# Mutating a nanobody against a response regulator receiver domain protein

The target is a response regulator receiver domain-containing protein from Alphaproteobacteria.

Target sequence: MALIGHQPIASGSSELKGTHILLVEDSWQLGNAMKRLLRLLGADVSGPAATIADAERLIAEDTPDVGIIDINLRDGERSNDLIDRLHELCIPVLVVTGYSTVSLPPGKAEAILTKPVRAETLLATLRPILNRQKER

Starting nanobody, numbered sequentially rather than by an antibody scheme: QLQLVESGGGLVQAGGSLRLSCTASGRTLIMGWFRQGPGKEREFVARIRIRSGGTYYADSVKGRFTISRDNAKNTLYLQMNSLKSEDTAVYYCAAADYPLLIEPPDYDSWGKGTRVTVSS

Predicted starting complex, target first:
């Protein structure tokens, strides 16, 4: 089954319209590809941020609805502190990783996706996360 | 029943600034601003998630308008900078308890509106 250039979007190419997403990823190729996909789904995307410092600057400029965070940043930086910070701010986190065995503090991320990330998987994961922001 | 009261509208010259306020009678999960220009449909401007502070802006105002809130006062703000004649409209405060809300039918409560006129 070939992946379609635009994902097999069931009822709309704008299913993330109205959503502000922070993207933290230090791979230029992957970061730009994910940003392009999220924007095709209608999201407003801050990033991709290649460092924790850039991610924090983007959060301060405009608070996102959800963070999509790669836990393996290039410079040996770890995303755990950022994930903790976002959790304290009540901003849900979706973790993206190259490895299924990477350790992550329990309860801090709403979900974990293994690269490569398909559009349909990303959407199916993000929708429940965004809906859970109603629970309080 | 949630009551929303806007204030801060008025006449301002192009390039100027204005701050709108909206006081809510109670708690809600999302608050936002919509506007309706002469002869146009009501359109989305910006919204904020009250608990997290997550914001989303219409493309036409991004970078010029800033939405914020003061949870202690149940008050929503819209700071409008670099105003253009196209920003002339009645601005409405709205509230809802449903995520991903950028359409007028998605909002449960509405204010009566405050008029903003941007003159050359």
């Amino acid at each position: 089954m070939a992946l379609i250039g635009h994902q097999p979007i069931a009822s709309g190419s704008s299913e993330l319209k109205g959503t502000h997403i922070l993207l933290v990823e230090d791979s230029w190729q992957l970061g730009n590809a994910m940003k392009r996909l999220l924007r095709l789904l209608g999201a407003d995307v801050s990033g991709p941020a290649a460092t924790i410092a850039d991610a924090e600057r983007l959060i301060a400029e405009d608070t996102p609805d959800v963070g999509i965070i790669d836990i393996n940043l290039r410079d040996g930086e770890r995303s755990n502190d950022l994930i903790d910070r976002l959790h304290e701010l009540c901003i849900p986190v979706l973790v993206v990783t190259g490895y299924s065995t990477v350790s992550l503090p329990p309860g801090k991320a709403e979900a974990i996706l293994t690269k490569p990330v398909r559009a349909e998987t990303l959407l199916a994961t993000l929708r429940p996360i965004l809906n859970r922001q109603k629970e309080r | 029943q949630l009551q929303l009261v806007e204030s801060g509208g008025g006449l301002v010259q192009a390039g100027g600034s204005l701050r709108l306020s909206c006081t809510a009678s109670g708690r809600t999960l999302i608050m936002g601003w919509f506007r309706q220009g002469p002869g146009k449909e009501r359109e989305f401007v910006a919204r904020i998630r009250i608990r997290s502070g997550g914001t989303y802006y219409a493309d036409s105002v991004k970078g010029r308008f800033t939405i914020s809130r003061d949870n202690a006062k149940n008050t929503l703000y819209l700071q409008m900078n670099s105003l253009k004649s196209e920003d002339t409209a009645v601005y409405y405060c709205a509230a809802a308890d449903y995520p991903l809300l950028i359409e007028p039918p998605d909002y449960d409560s509405w204010g009566k509106g405050t008029r903003v006129t941007v003159s050359s």

All structures and binding outcomes here are computed predictions, not assay results.

Round 1. Q: True or false: after mutating proline 99 to glutamine, the binder is no longer predicted to bind as well as the starting design. A: True, it binds less well in the model. Binder Pro99 rests against target Asn131, whereas the glutamine variant has no reliable placement on the target. Proline restricts the backbone, so it may hold this loop in a useful shape. The starting design remains the incumbent, the best so far.

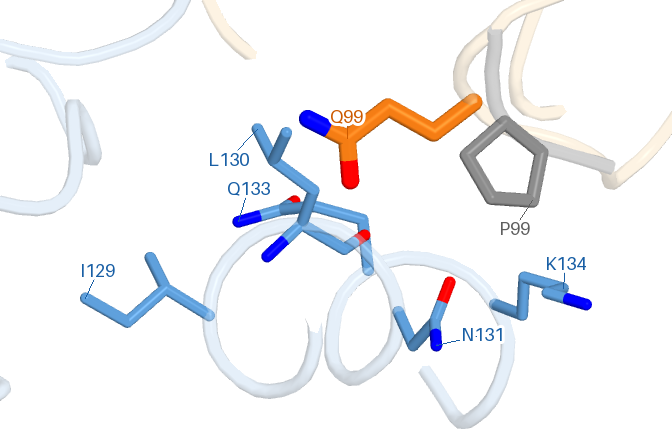
Proline 99 to glutamine near target Leu130, Asn131 and Gln133, with the old side chain gray, the new one orange and target residues blue. These views use one predicted model apiece and draw its polar contacts as dashes; some don't hold up in repeat predictions, and the text doesn't count them.

Round 2. Q: Which way does predicted binding move with isoleucine 102 to leucine? A: Downward. Binder Ile102 lies against Lys17 and Gly18 in a target loop, and with leucine the model finds no convincing bound arrangement. The two side chains are equal in size and similarly greasy, which suggests that the position of the branch matters here.

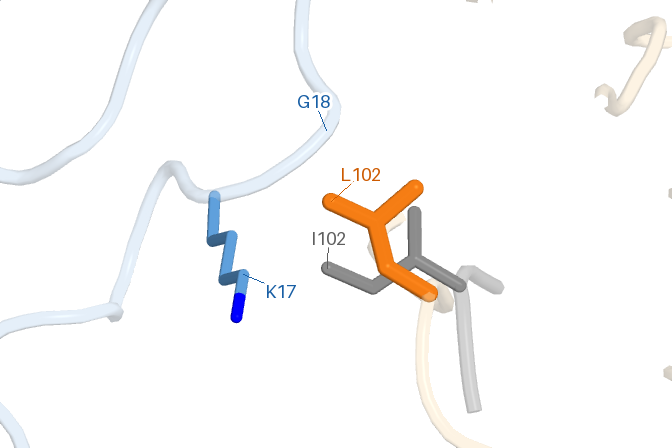
Isoleucine 102 to leucine, beside target Lys17 and Gly18.

Round 3. Q: After mutating glycine 54 to valine, how does the binder compare with the incumbent? A: It is predicted to bind worse. Binder Gly54 only grazes the target loop of Thr63, Pro64 and Asp65. The valine variant cannot be placed with confidence, perhaps because a branched side chain crowds that loop or strains the binder's own backbone.

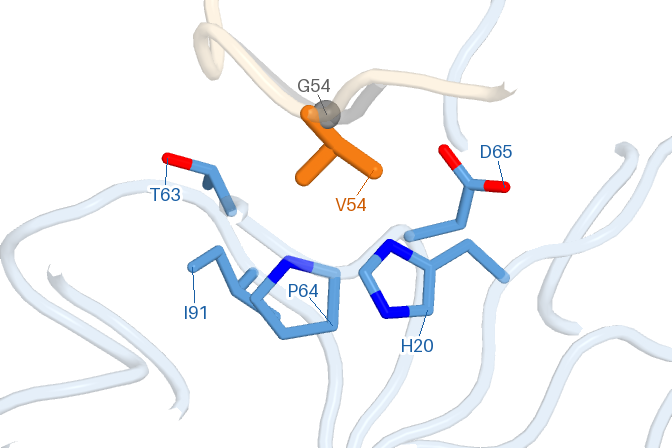
Glycine 54 to valine, overlaid on the earlier design's pose near target Thr63, Pro64 and Asp65.

Round 4. Q: True or false: tyrosine 56 to arginine changes predicted binding very little. A: False; modelled binding deteriorates. Binder Tyr56 sits against target Gly18, Thr19 and Asp44 and hydrogen bonds to the Gly18 backbone. Arginine could in principle pair with Asp44, but no trustworthy complex emerges. A flexible, charged chain is probably a poor substitute for the flat ring.

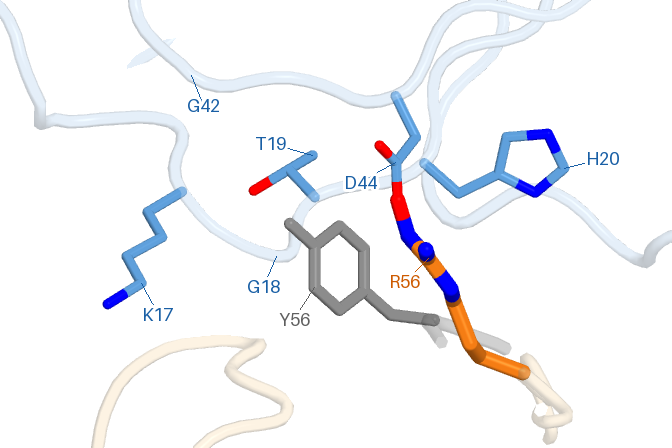
Tyrosine 56 to arginine, with target Gly18, Thr19 and Asp44.

Round 5. Q: Is the tyrosine 56 to leucine variant a stronger binder? A: No, it is predicted to be weaker. Leucine is hydrophobic but has neither the ring nor the hydroxyl that tyrosine brings to target Gly18, Thr19 and Asp44, and the variant's position is uncertain. Together with the arginine result, this suggests that the site prefers tyrosine's shape, its hydrogen bonding or both.

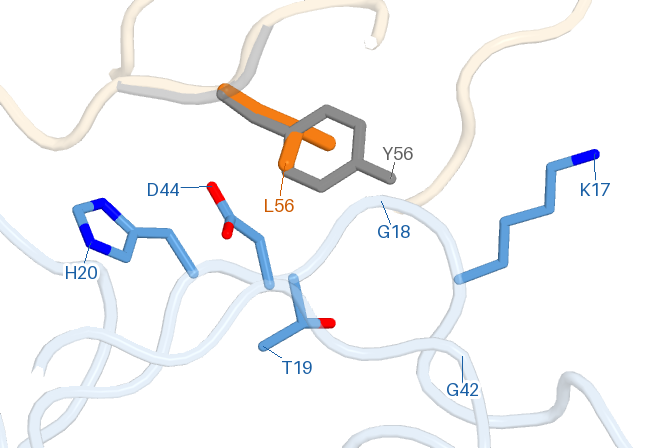
Tyrosine 56 to leucine, overlaid on the earlier design's pose near target Gly18, Thr19 and Asp44.

Round 6. Q: Could leucine 29 to valine boost affinity for the target? A: Yes, the prediction is that it does. Binder Leu29 leans on target Lys134, while the shorter valine just brushes Gln133 and Lys134. Lighter contact does not itself explain the gain, though a smaller residue may leave more room for the end of the target chain. Val29 is carried forward in the new incumbent.

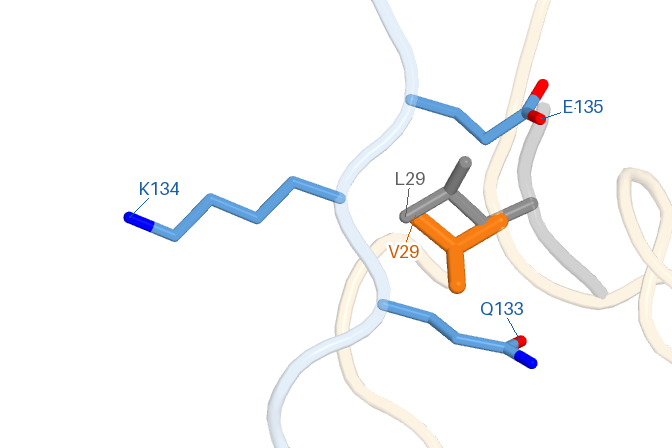
Leucine 29 to valine, beside target Gln133, Lys134 and Glu135.

Round 7. Q: True or false: with isoleucine 50 to valine, predicted binding falls short of the incumbent's. A: True, the variant is expected to bind less well. Binder Ile50 has no lasting contact with the target, yet trimming one carbon leaves the model unsure how the proteins meet. The contacts offer no explanation; the residue may support the surrounding binder loop.

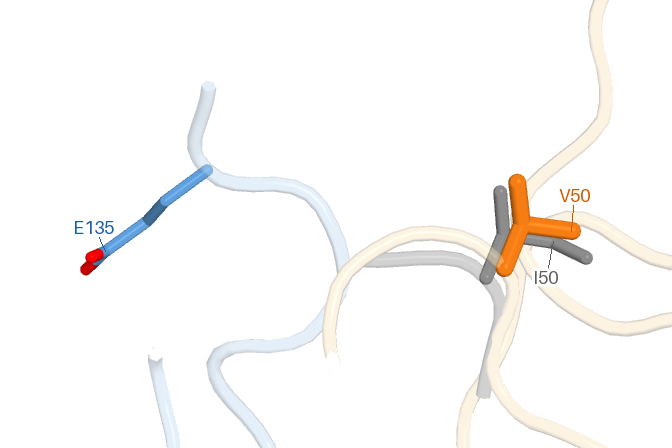
Isoleucine 50 to valine, with target Glu135.

Round 8. Q: In which direction does glycine 54 to glutamine move binding? A: Sharply downward, according to the prediction. Where the binder's glycine skims target Thr63, Pro64 and Asp65, glutamine yields no dependable complex. A flexible polar residue has now lost out, as the hydrophobic valine did, so the trouble may be having a side chain here at all.

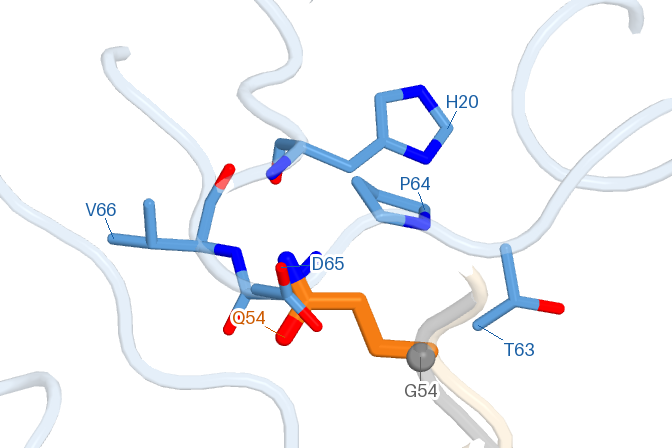
Glycine 54 to glutamine, overlaid on the earlier design's pose near target Thr63, Pro64 and Asp65.

Round 9. Q: Following leucine 101 to glycine, how does the binder measure up to the incumbent? A: It is predicted to bind far better. Neither residue makes steady contact with the target, so direct interactions do not account for this. Glycine may let the loop settle more comfortably between binder Leu100 and Ile102, which both touch the target. Gly101 joins Val29 in the incumbent.

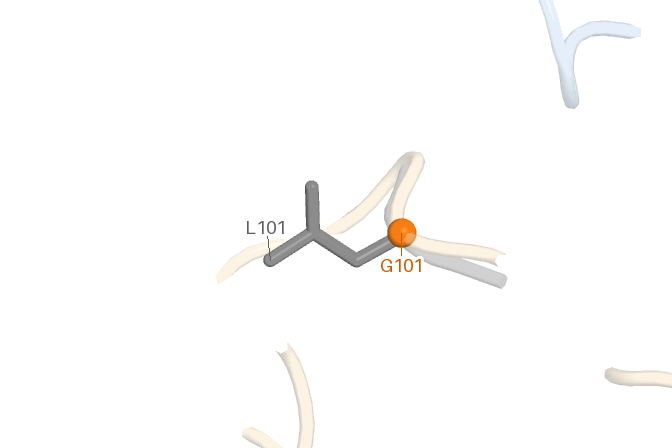
Leucine 101 to glycine, with no target residue near enough to draw.

Round 10. Q: True or false: serine 52 to phenylalanine makes little difference to predicted binding. A: False; it deteriorates greatly in the model. Binder Ser52 touches target Cys90. Phenylalanine keeps that contact and reaches target Gln133, and binder Glu103 gains a salt bridge to target Lys17. However, binder Arg51 loses contact with target Cys90, and binder Pro99 with target Asn131. The bulky ring may shift the interface at a cost that outweighs the additions.

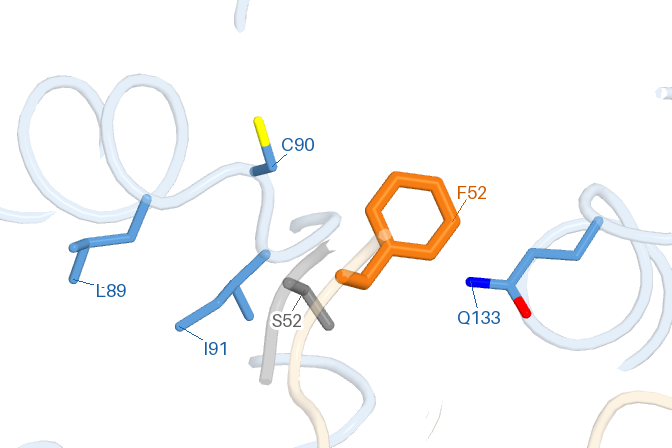
Serine 52 to phenylalanine, near target Leu89, Cys90, Ile91 and Gln133.

Round 11. Q: Does proline 104 to glycine make a stronger binder? A: No, a much weaker one is predicted. Binder Pro104 has no consistent partner on the target, and the glycine variant lacks a credible placement, so contacts leave the loss unexplained. Swapping the most constrained residue for the most flexible may loosen the loop that carries binder Leu100 and Ile102.

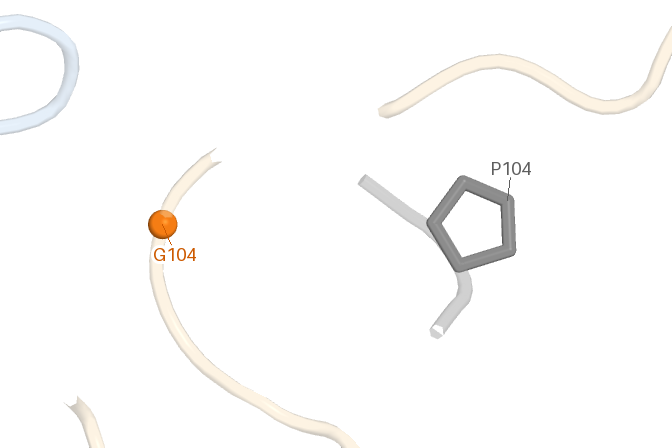
Proline 104 to glycine, overlaid on the earlier design's pose, with no target residue close enough to show.

Round 12. Q: Could threonine 28 to serine raise the binder's affinity? A: Yes, computed binding improves. Binder Thr28 makes no stable target contact, while serine lightly touches target Arg136. More happens elsewhere: binder Val29 and Arg51 now rest on target Glu135, and binder Asp97 forms a salt bridge with Arg136. Removing a methyl group may help the target's tail nestle against the binder. The incumbent takes on Ser28.

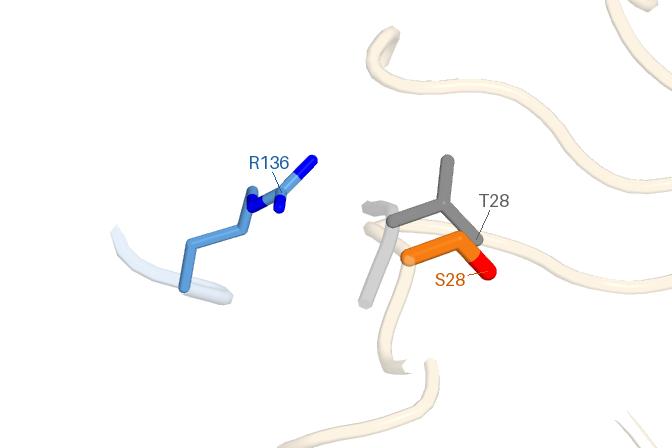
Threonine 28 to serine, beside target Arg136.

Round 13. Q: True or false: with arginine 49 to histidine, the binder no longer matches the incumbent. A: True, it is predicted to bind far less well. Binder Arg49 forms a salt bridge with target Asp65, lies against Glu135 and hydrogen bonds to the Leu130 backbone. Histidine is shorter and mostly neutral, so it probably cannot link these target residues, and the model settles on no clear complex.

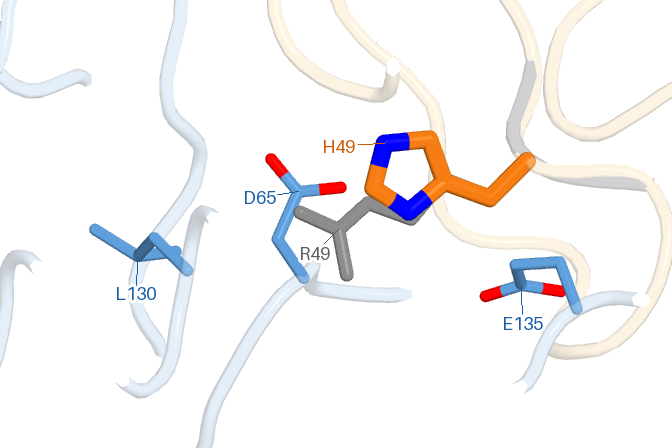
Arginine 49 to histidine, overlaid on the earlier design's pose near target Asp65, Leu130 and Glu135.

Round 14. Q: Where does predicted binding go with arginine 47 to serine? A: Steeply downward. Binder Arg47 also makes a salt bridge with target Asp65, and it hydrogen bonds to the backbone of target Gly18. The serine variant has no well-defined position on the target, plausibly because it lacks the charge and the reach to tie those loops together.

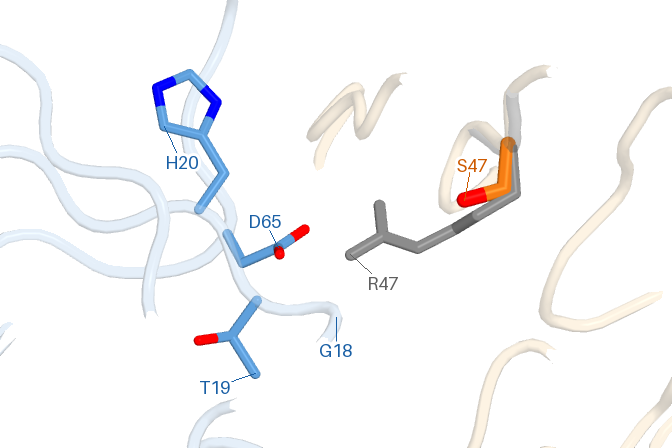
Arginine 47 to serine, overlaid on the earlier design's pose near target Gly18, His20 and Asp65.

Round 15. Q: With glycine 54 to serine, how does the binder fare against the incumbent? A: Its predicted binding is far worse. Serine turns glycine's glancing contact with target Thr63, Pro64 and Asp65 into closer packing and adds a hydrogen bond to Asp65. Meanwhile, binder Val29 and Pro99 lose contact with target Glu135 and Gln133 respectively, and binder Arg49 loses its hydrogen bond to target Leu130. Even a small side chain here seems to disturb the fit elsewhere, so glycine stays.

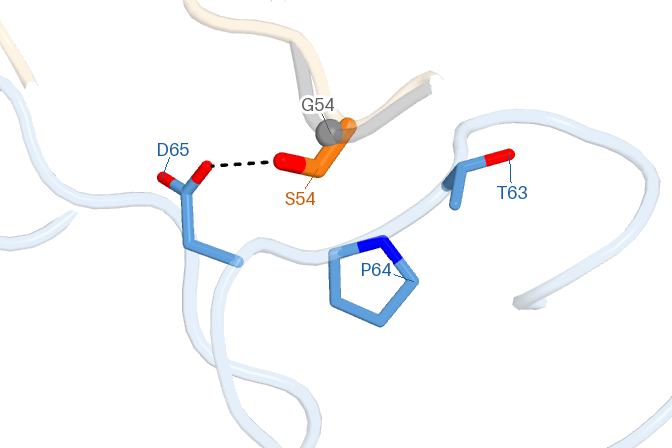
Glycine 54 to serine, beside target Thr63, Pro64 and Asp65.

The best design overall comes from round 12 and combines leucine 29 to valine, leucine 101 to glycine and threonine 28 to serine. It is predicted to bind far better than the start, and its interface is modelled with confidence.

Final sequence: QLQLVESGGGLVQAGGSLRLSCTASGRSVIMGWFRQGPGKEREFVARIRIRSGGTYYADSVKGRFTISRDNAKNTLYLQMNSLKSEDTAVYYCAAADYPLGIEPPDYDSWGKGTRVTVSS

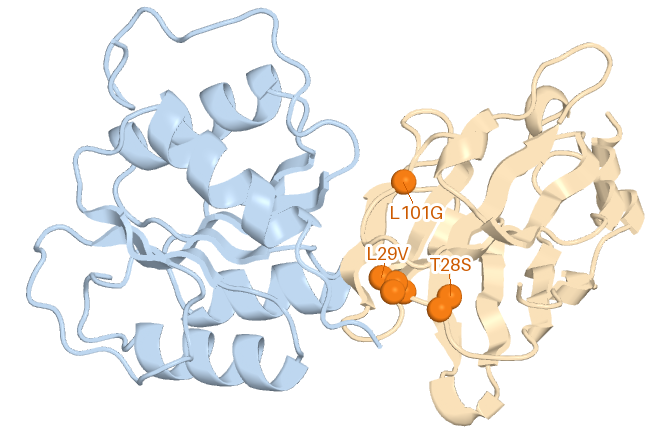
The whole final complex, with the target pale blue, the binder pale orange and side chains that differ from the start as orange spheres.

What does this target want from a binder? The predictions favor long, positive side chains at binder positions 47 and 49, where arginines pair with target Asp65 and hydrogen bond to the target backbone. They also favor the ring of binder Tyr56 against target Gly18, Thr19 and Asp44, the branched Ile102 against target Lys17 and Gly18, and the rigid Pro99 against target Asn131 and Gln133.

Other modelled contacts go untested by mutation. Binder Thr55 hydrogen bonds to target His20 and Thr63, binder Leu100 rests on target Thr19 and Leu130, and binder Lys62 and Asp97 pair with target Asp44 and Arg136 respectively.

Around these anchors, the predictions prefer the compact Ser28 and Val29 beside the target's tail, glycine at binder positions 54 and 101, and keeping binder Ile50 and Pro104, although neither steadily touches the target. They argue against shortening the two arginines, putting a bulky ring at position 52 or adding a side chain at 54, even when doing so creates new local contacts.